A nanobody interface on the Mut7-C RNAse domain-containing protein

A tryptophan on a helix, flanked by arginines, is the most distinctive feature of the site examined here. It offers a binder a broad aromatic surface, while the arginines beside it offer positive charge. The target is a bacterial Mut7-C RNAse domain-containing protein, and the binder is a nanobody. Structures and outcomes alike are computed; nothing here has been measured.

Target sequence: MSKADVHKKKGFIADAMLGRLARWMRFLGYDVLYCRDIDDRELVRTARAEDRILLTRDRELTKRFSVSHLLIRSEDVREQLKEVLSAFPGDRSERRCMQCNTPIRDIRKREVEGLVPEYVYLHNSRFQQCPRCGRIYWEGSHTENISRLLRELGGDLEMD
Starting nanobody sequence: QVQLQESGGGLVQPGGSLRLSCAASGLFNEILVMGWFRQAPGKEREFVAMILFLDDSADYADSVKGRFTISRDNGKNTVYLQMDSLKPEDTAVYYCAASTEYYSTFYYPEYYDSWGQGTQVTVSS

Backbone model:
């Protein structure tokens, strides 16, 4: 009975070369820090201090420093996502703002009237908003295609 | 802070072809979408095509569907627009655009945060 409700989901920090991966990981519900101007020492310090998994393609960094990490082998973001989903399938939660890393929240359609182009408003019924930066997200054909892609990449990785 | 450099524009006869290129530099590791827009004299900048960097899925304006193809070189963050069966109405300045943010639509200029300087395409009449 003591189960996933007390499980602490792993947080991540991505090195500067993995910005695209970090953004899509946030879309999938992973908590991912990303800073384009962070140096290796500060990257490792932050990973240790916040108990985050370091995402990097830099093998020499992982030899120089003792830090929990996932060495990302592919240059292709689809394959990178597959590597993460395979290694950390249970560490996802609600979808996060791709810019701010903040969990996004449902917002009523009426509340987005005038905040998105009229065409978007008229053709969509479900909206979400980042409470930090205000960015509005909606479900479209790309969102459905992305969900299908992620199931194909991870197989049975859609578990909580 | 993504910098975009277009190339490949020029003069071509009706029915001809051109291939535009757009190379991204700077913060290219954060690009999620790239696209092409065009602007004819006296008209507003209009959507031509877009490509999503996640899965290379693409979308096109109806006026160019079947004639234009957008593609990219995964390893170089370079995007191409192959333009076939060109018509006089395709004459415009073509702009490359990039976004580091995701939206469910990329048909409008305000969803792109970086722009190239433009390259002229002229289809002689």

Numbering runs sequentially along each chain as shown, not by an antibody scheme. The tryptophan is target W24, with R20 and R23 on the same helix and R36 in a nearby loop. In the starting nanobody, L32 of CDR1 and L52 and L54 of CDR2 pack on W24, as does Y102 of CDR3. E30 of CDR1 forms salt bridges with R23 and R36. Further along CDR3, E101 pairs with target R135, and S104, T105 and Y111 meet target W138. This nanobody is the first reference; each variant below is compared with the reference current at that point.

The first variant combines L54W in CDR2 with Y103Q in CDR3. In the reference, L54 packs on target W24 and L149, while Y103 packs on and hydrogen-bonds to target R135. The pair is predicted to weaken binding greatly, and the reference stands. No reliable pose is available, so new contacts cannot be read. One possible reason is that tryptophan is too bulky for the place leucine fills, but Y103Q may also contribute.

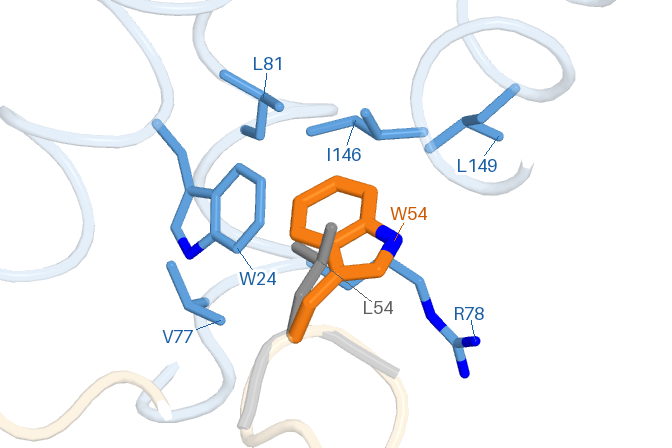
Close-up of L54W, with the old side chain gray, the new one orange and target residues W24, V77, R78, L81, I146 and L149 blue. Here and below, any dashes link polar atoms that lie close in one sampled model; the description keeps to bonds found in a majority of the models.

L27Q in CDR1 and L52N in CDR2 come next. L27 lies against target R36, and L52 against target W24. Predicted binding is about the same, and the reference is unchanged. Q27 still packs on R36, whereas N52 hardly reaches W24. Elsewhere, L54 gains contact with target R78, but E30 loses its hydrogen bond to target Y34 and S104 loses the one to the backbone of W138. The gains and losses may roughly offset each other.

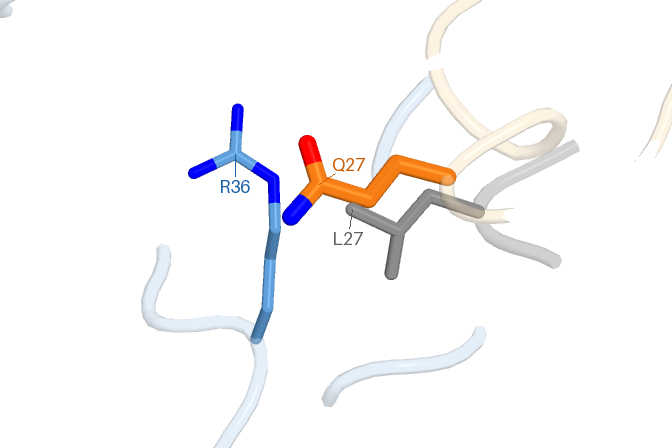
Close-up of L27Q beside target residue R36.

Another variant carries F28T in CDR1 and L52Y in CDR2. The backbone of F28 hydrogen-bonds to target R20, and L52 packs on W24. Together the substitutions are predicted to weaken binding, and neither is kept. T28 retains the backbone hydrogen bond, but Y52 packs on target H142 instead of W24, and Y102 no longer packs on target I146. The larger, more polar tyrosine probably suits the spot beside W24 less well than leucine, though the share owed to F28T is unknown.

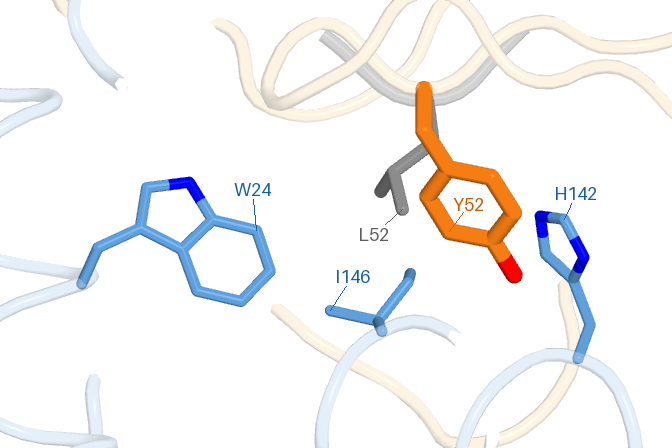
Close-up of L52Y with target residues W24, H142 and I146.

N29T and L54R are then tried together. N29, in CDR1, packs on target M17 and shares a backbone-to-backbone hydrogen bond with R20; L54 again covers W24 and L149. A large predicted weakening follows, so the reference remains as it was. The model gives no dependable placement for either new residue. Arginine would bring positive charge to a largely apolar contact with more arginines nearby, a plausible handicap, but N29T is not tested separately.

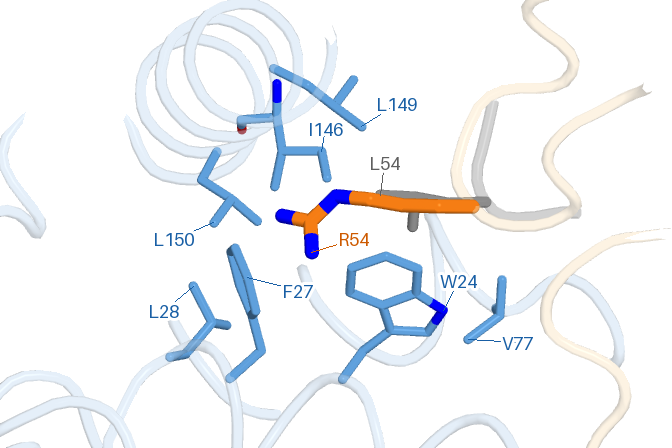
Close-up of L54R, laid onto the earlier design's pose, with target residues W24, F27, L28, V77, I146, L149 and L150.

In the variant with F28Q and L54Q, the CDR1 substitution falls where the backbone hydrogen-bonds to R20, and the CDR2 substitution replaces the leucine on W24 and L149. This pair, too, is predicted to weaken binding by a wide margin and is set aside. Its pose is too uncertain to reveal new contacts. Glutamine is close to leucine in size but polar, so lost hydrophobic character at position 54 is a likely factor, with F28Q a possible partner.

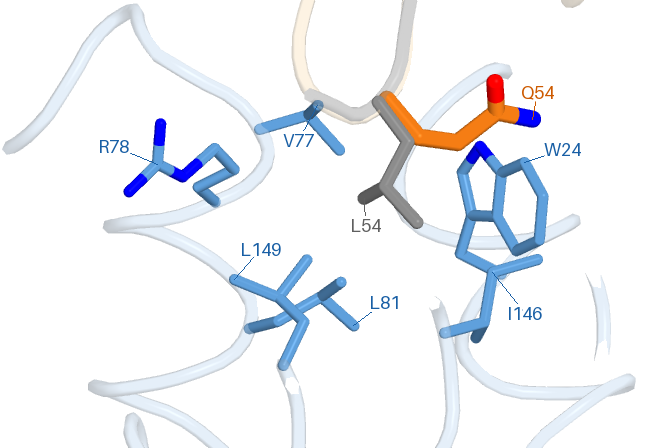
Close-up of L54Q, laid onto the earlier design's pose, with target residues W24, V77, R78, L81, I146 and L149.

D55Y in CDR2 and T100Q in CDR3 form the next combination. D55 packs on target L149, and the backbone of T100 hydrogen-bonds to target R23. Binding is predicted to weaken sharply, leaving the reference in place. Yet Y55 still packs on L149 and adds R78, while Q100 keeps the backbone hydrogen bond. These contacts do not explain the result, nor do they show which substitution matters more.

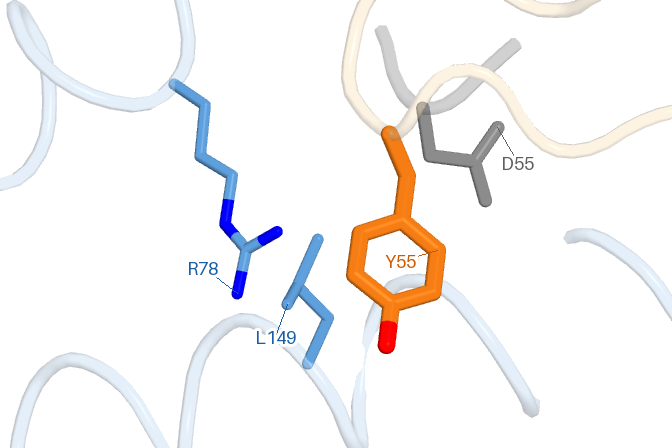
Close-up of D55Y with target residues R78 and L149.

A pair of acidic residues changes next: E30D in CDR1 and E110Q in CDR3. E30 forms salt bridges with target R23 and R36 and hydrogen-bonds to and packs on Y34; E110 hardly meets target P117. The variant is predicted to strengthen binding, and both substitutions pass into the new reference. D30 keeps the salt bridges and the Y34 hydrogen bond, packs on R23 and R36 as well, and adds a backbone hydrogen bond to R23. Q110 remains at the edge of P117. The shorter acid may settle more closely among the arginines, but the pair does not show which substitution brings the gain.

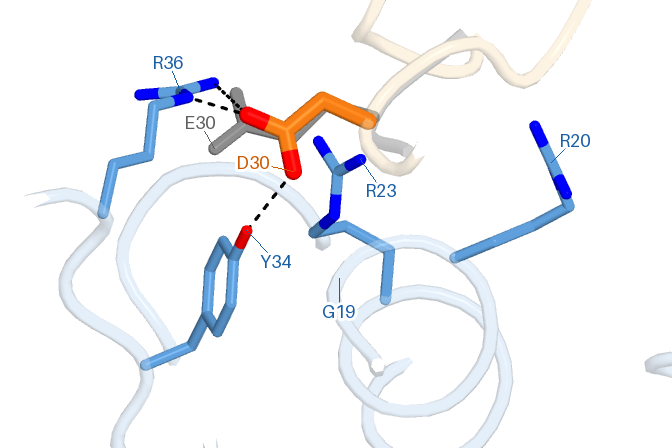
Close-up of E30D with target residues G19, R20, R23, Y34 and R36.

Y108F removes a single hydroxyl group from CDR3. Y108 packs on target P117 and V120. Predicted binding is essentially unchanged, and tyrosine stays in the reference. F108 keeps P117 but loses V120; Y103 gives up its hydrogen bond to R135, while the backbone of Y102 gains one. An aromatic ring without the hydroxyl appears sufficient here, consistent with a contact made mainly by packing.

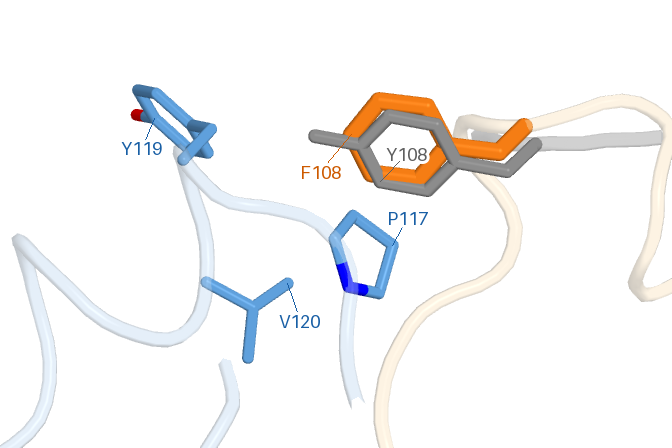
Close-up of Y108F with target residues P117, Y119 and V120.

D30E restores the longer acid in CDR1 while leaving Q110 in place. D30 pairs with R23 and R36 and hydrogen-bonds to Y34. The outcome is no clear predicted change, and D30 is retained. E30 forms the same salt bridges and Y34 hydrogen bond, though without the backbone hydrogen bond to R23. Both acids carry the negative charge that suits this arginine-rich patch, which probably explains their similarity. It also leaves the source of the earlier gain open.

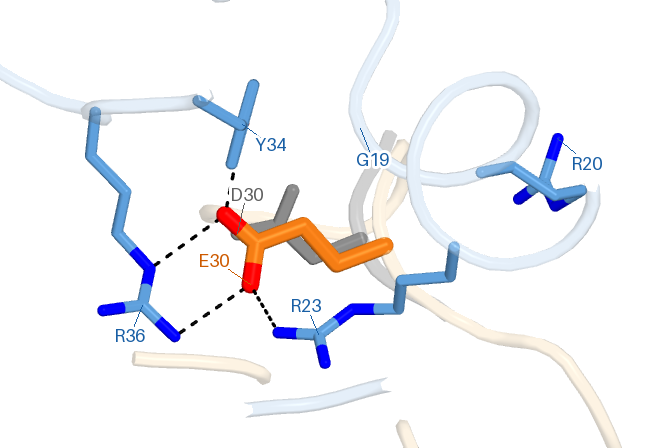
Close-up of D30E with target residues G19, R20, R23, Y34 and R36.

L32S in CDR1 is paired with D55L in CDR2. L32 packs on target R20, R23 and W24, and D55 on L149. Predicted binding falls far below that of the reference, which is kept. No trustworthy pose shows where the new side chains go. Small, polar serine would offer W24 much less hydrophobic surface, a likely cost, although D55L could share the blame.

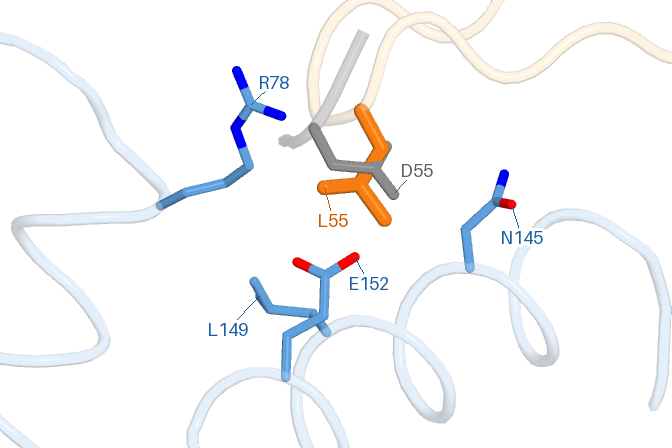
Close-up of D55L with target residues R78, N145, L149 and E152.

F53Y and D55K both alter CDR2. F53 packs on target R20, and its neighbor D55 on L149. Together they are predicted to weaken binding severely, and the reference does not move. The new contacts cannot be resolved with confidence. D55K reverses a charge close to target R78, so repulsion is a reasonable suspicion, but the effect of F53Y remains unseparated.

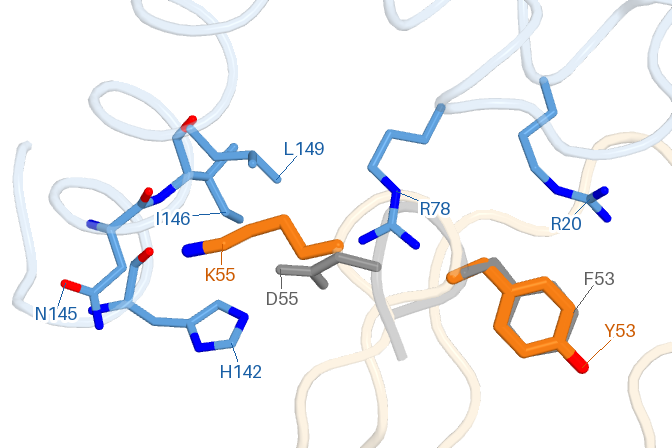
Close-up of F53Y and D55K, laid onto the earlier design's pose, with target residues R20, R78, H142, N145, I146 and L149.

D55G tests the same CDR2 position alone, removing the side chain that packs on L149. Predicted binding stays about level, and aspartate remains in the reference. G55 makes only marginal contact with R78 and L149, while Y102 gains packing on target Y137 and Y107 a hydrogen bond to S141. The aspartate side chain therefore seems dispensable, perhaps because its contact is small.

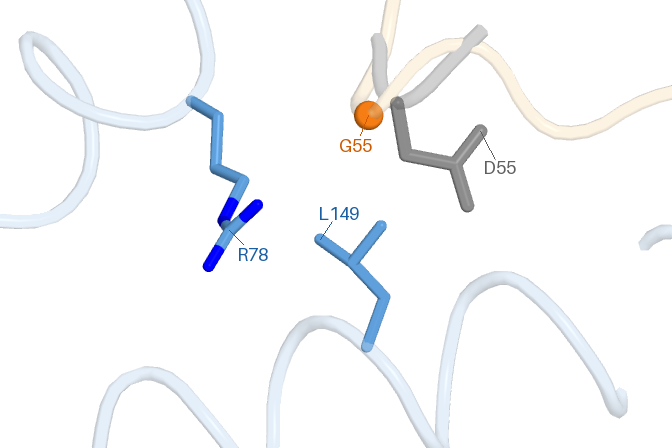
Close-up of D55G with target residues R78 and L149.

With L52D and S57N, two more CDR2 positions change. L52 packs on W24 and I146, whereas S57 makes little contact with H142. The prediction is a large loss of binding strength, and neither substitution is adopted. The pose is not reliable enough to describe new contacts. Placing a negative charge against apolar surface is a likely penalty, but S57N prevents a firm assignment.

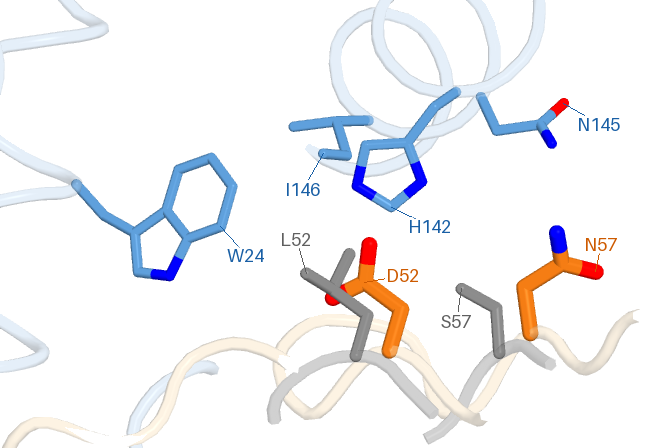
Close-up of L52D and S57N with target residues W24, H142, N145 and I146.

D30Y in CDR1 is combined with Y108F in CDR3. D30 holds the salt bridges to R23 and R36, and Y108 packs on P117 and V120. The combination is predicted to weaken binding greatly, and the reference persists. Y30 still packs on Y34 and R36 but has no salt bridge, and N29 loses its contacts with M17 and R20. Since Y108F alone changes little, D30Y is the likelier cause, through loss of the negative charge facing the arginines.

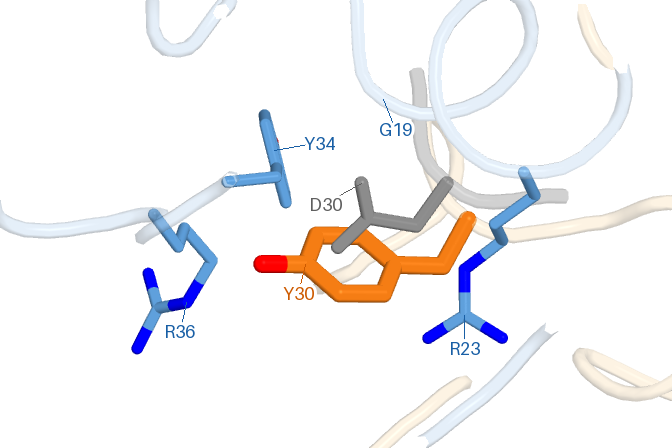
Close-up of D30Y with target residues G19, R23, Y34 and R36.

F28Y in CDR1 and S104G in CDR3 follow. F28 offers its backbone hydrogen bond to R20; S104 packs on W138 and hydrogen-bonds to its backbone. The variant is predicted to strengthen binding, and both substitutions enter the reference. Y28 keeps the hydrogen bond to R20, while G104 makes only slight contact around W138. Elsewhere, L32 reaches target M98, L54 reaches R78, and E101 hydrogen-bonds to Y137. Small glycine may let CDR3 settle differently, but the separate contributions are unknown.

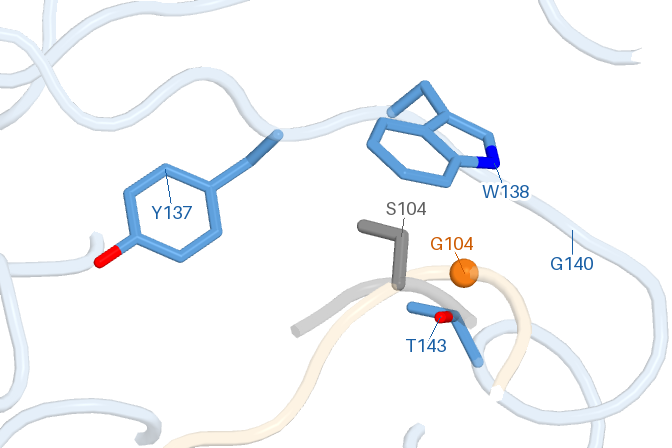
Close-up of S104G with target residues Y137, W138, G140 and T143.

L32I then changes only the shape of a CDR1 side chain. In the current reference, L32 packs on R20, R23, W24 and M98. This substitution is predicted to strengthen binding and is carried forward. I32 keeps R23, W24 and M98 but loses R20. N29 gains a hydrogen bond to the backbone of target A16, while the Y28 backbone hydrogen bond to R20 and the L52 contact with W24 disappear. Isoleucine preserves leucine's size and hydrophobicity, but the mixed contacts do not clearly explain the gain.

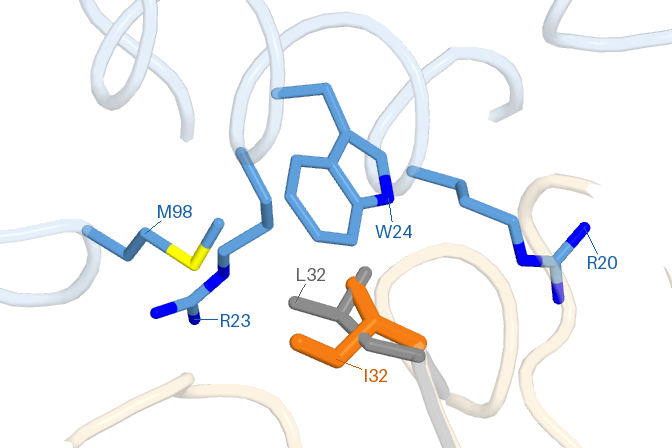
Close-up of L32I with target residues R20, R23, W24 and M98.

This last variant is the overall best, with binding predicted to be much stronger than that of the starting nanobody. It carries F28Y, E30D, L32I, S104G and E110Q.

Final nanobody sequence: QVQLQESGGGLVQPGGSLRLSCAASGLYNDIIVMGWFRQAPGKEREFVAMILFLDDSADYADSVKGRFTISRDNGKNTVYLQMDSLKPEDTAVYYCAASTEYYGTFYYPQYYDSWGQGTQVTVSS

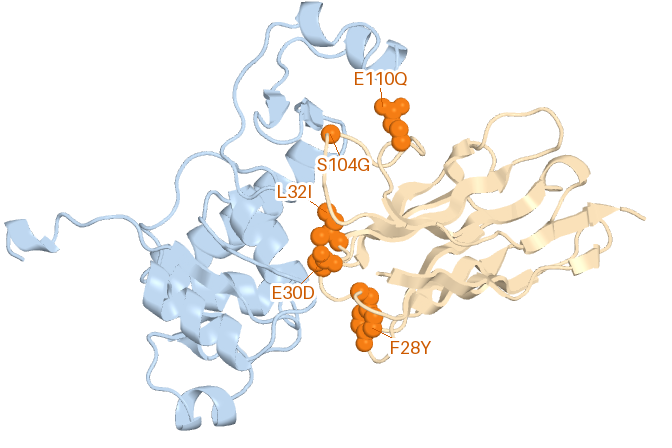
The whole final complex, with the target pale blue, the binder pale orange and the side chains that differ from the start shown as orange spheres.

The predictions favor a binder that covers W24 with medium-sized hydrophobic side chains and meets the neighboring arginines with negative charge. At binder position 32, isoleucine is favored over leucine; serine appears only in a much weaker pair. Position 54 seems to want leucine: tryptophan, arginine and glutamine all accompany large predicted losses, though never alone. Position 52 is more permissive, since asparagine appears in a pair that holds level, but tyrosine and aspartate occur in weaker ones. At position 30, aspartate and glutamate perform similarly opposite R23 and R36, and tyrosine is best avoided.

In CDR3, an aromatic residue at position 108 suits P117, with or without a hydroxyl, and glycine is acceptable at position 104 alongside F28Y. In the final model, E101 and Y103 also engage R135, but this role for E101 is not tested by substitution. At position 55, glycine serves about as well as aspartate; tyrosine, leucine and lysine appear only in much weaker pairs, so their own effects remain uncertain. Overall, the predictions favor keeping apolar contacts around W24 and L149 and acidic ones beside the arginines, and avoiding added charge or excess bulk within the apolar part.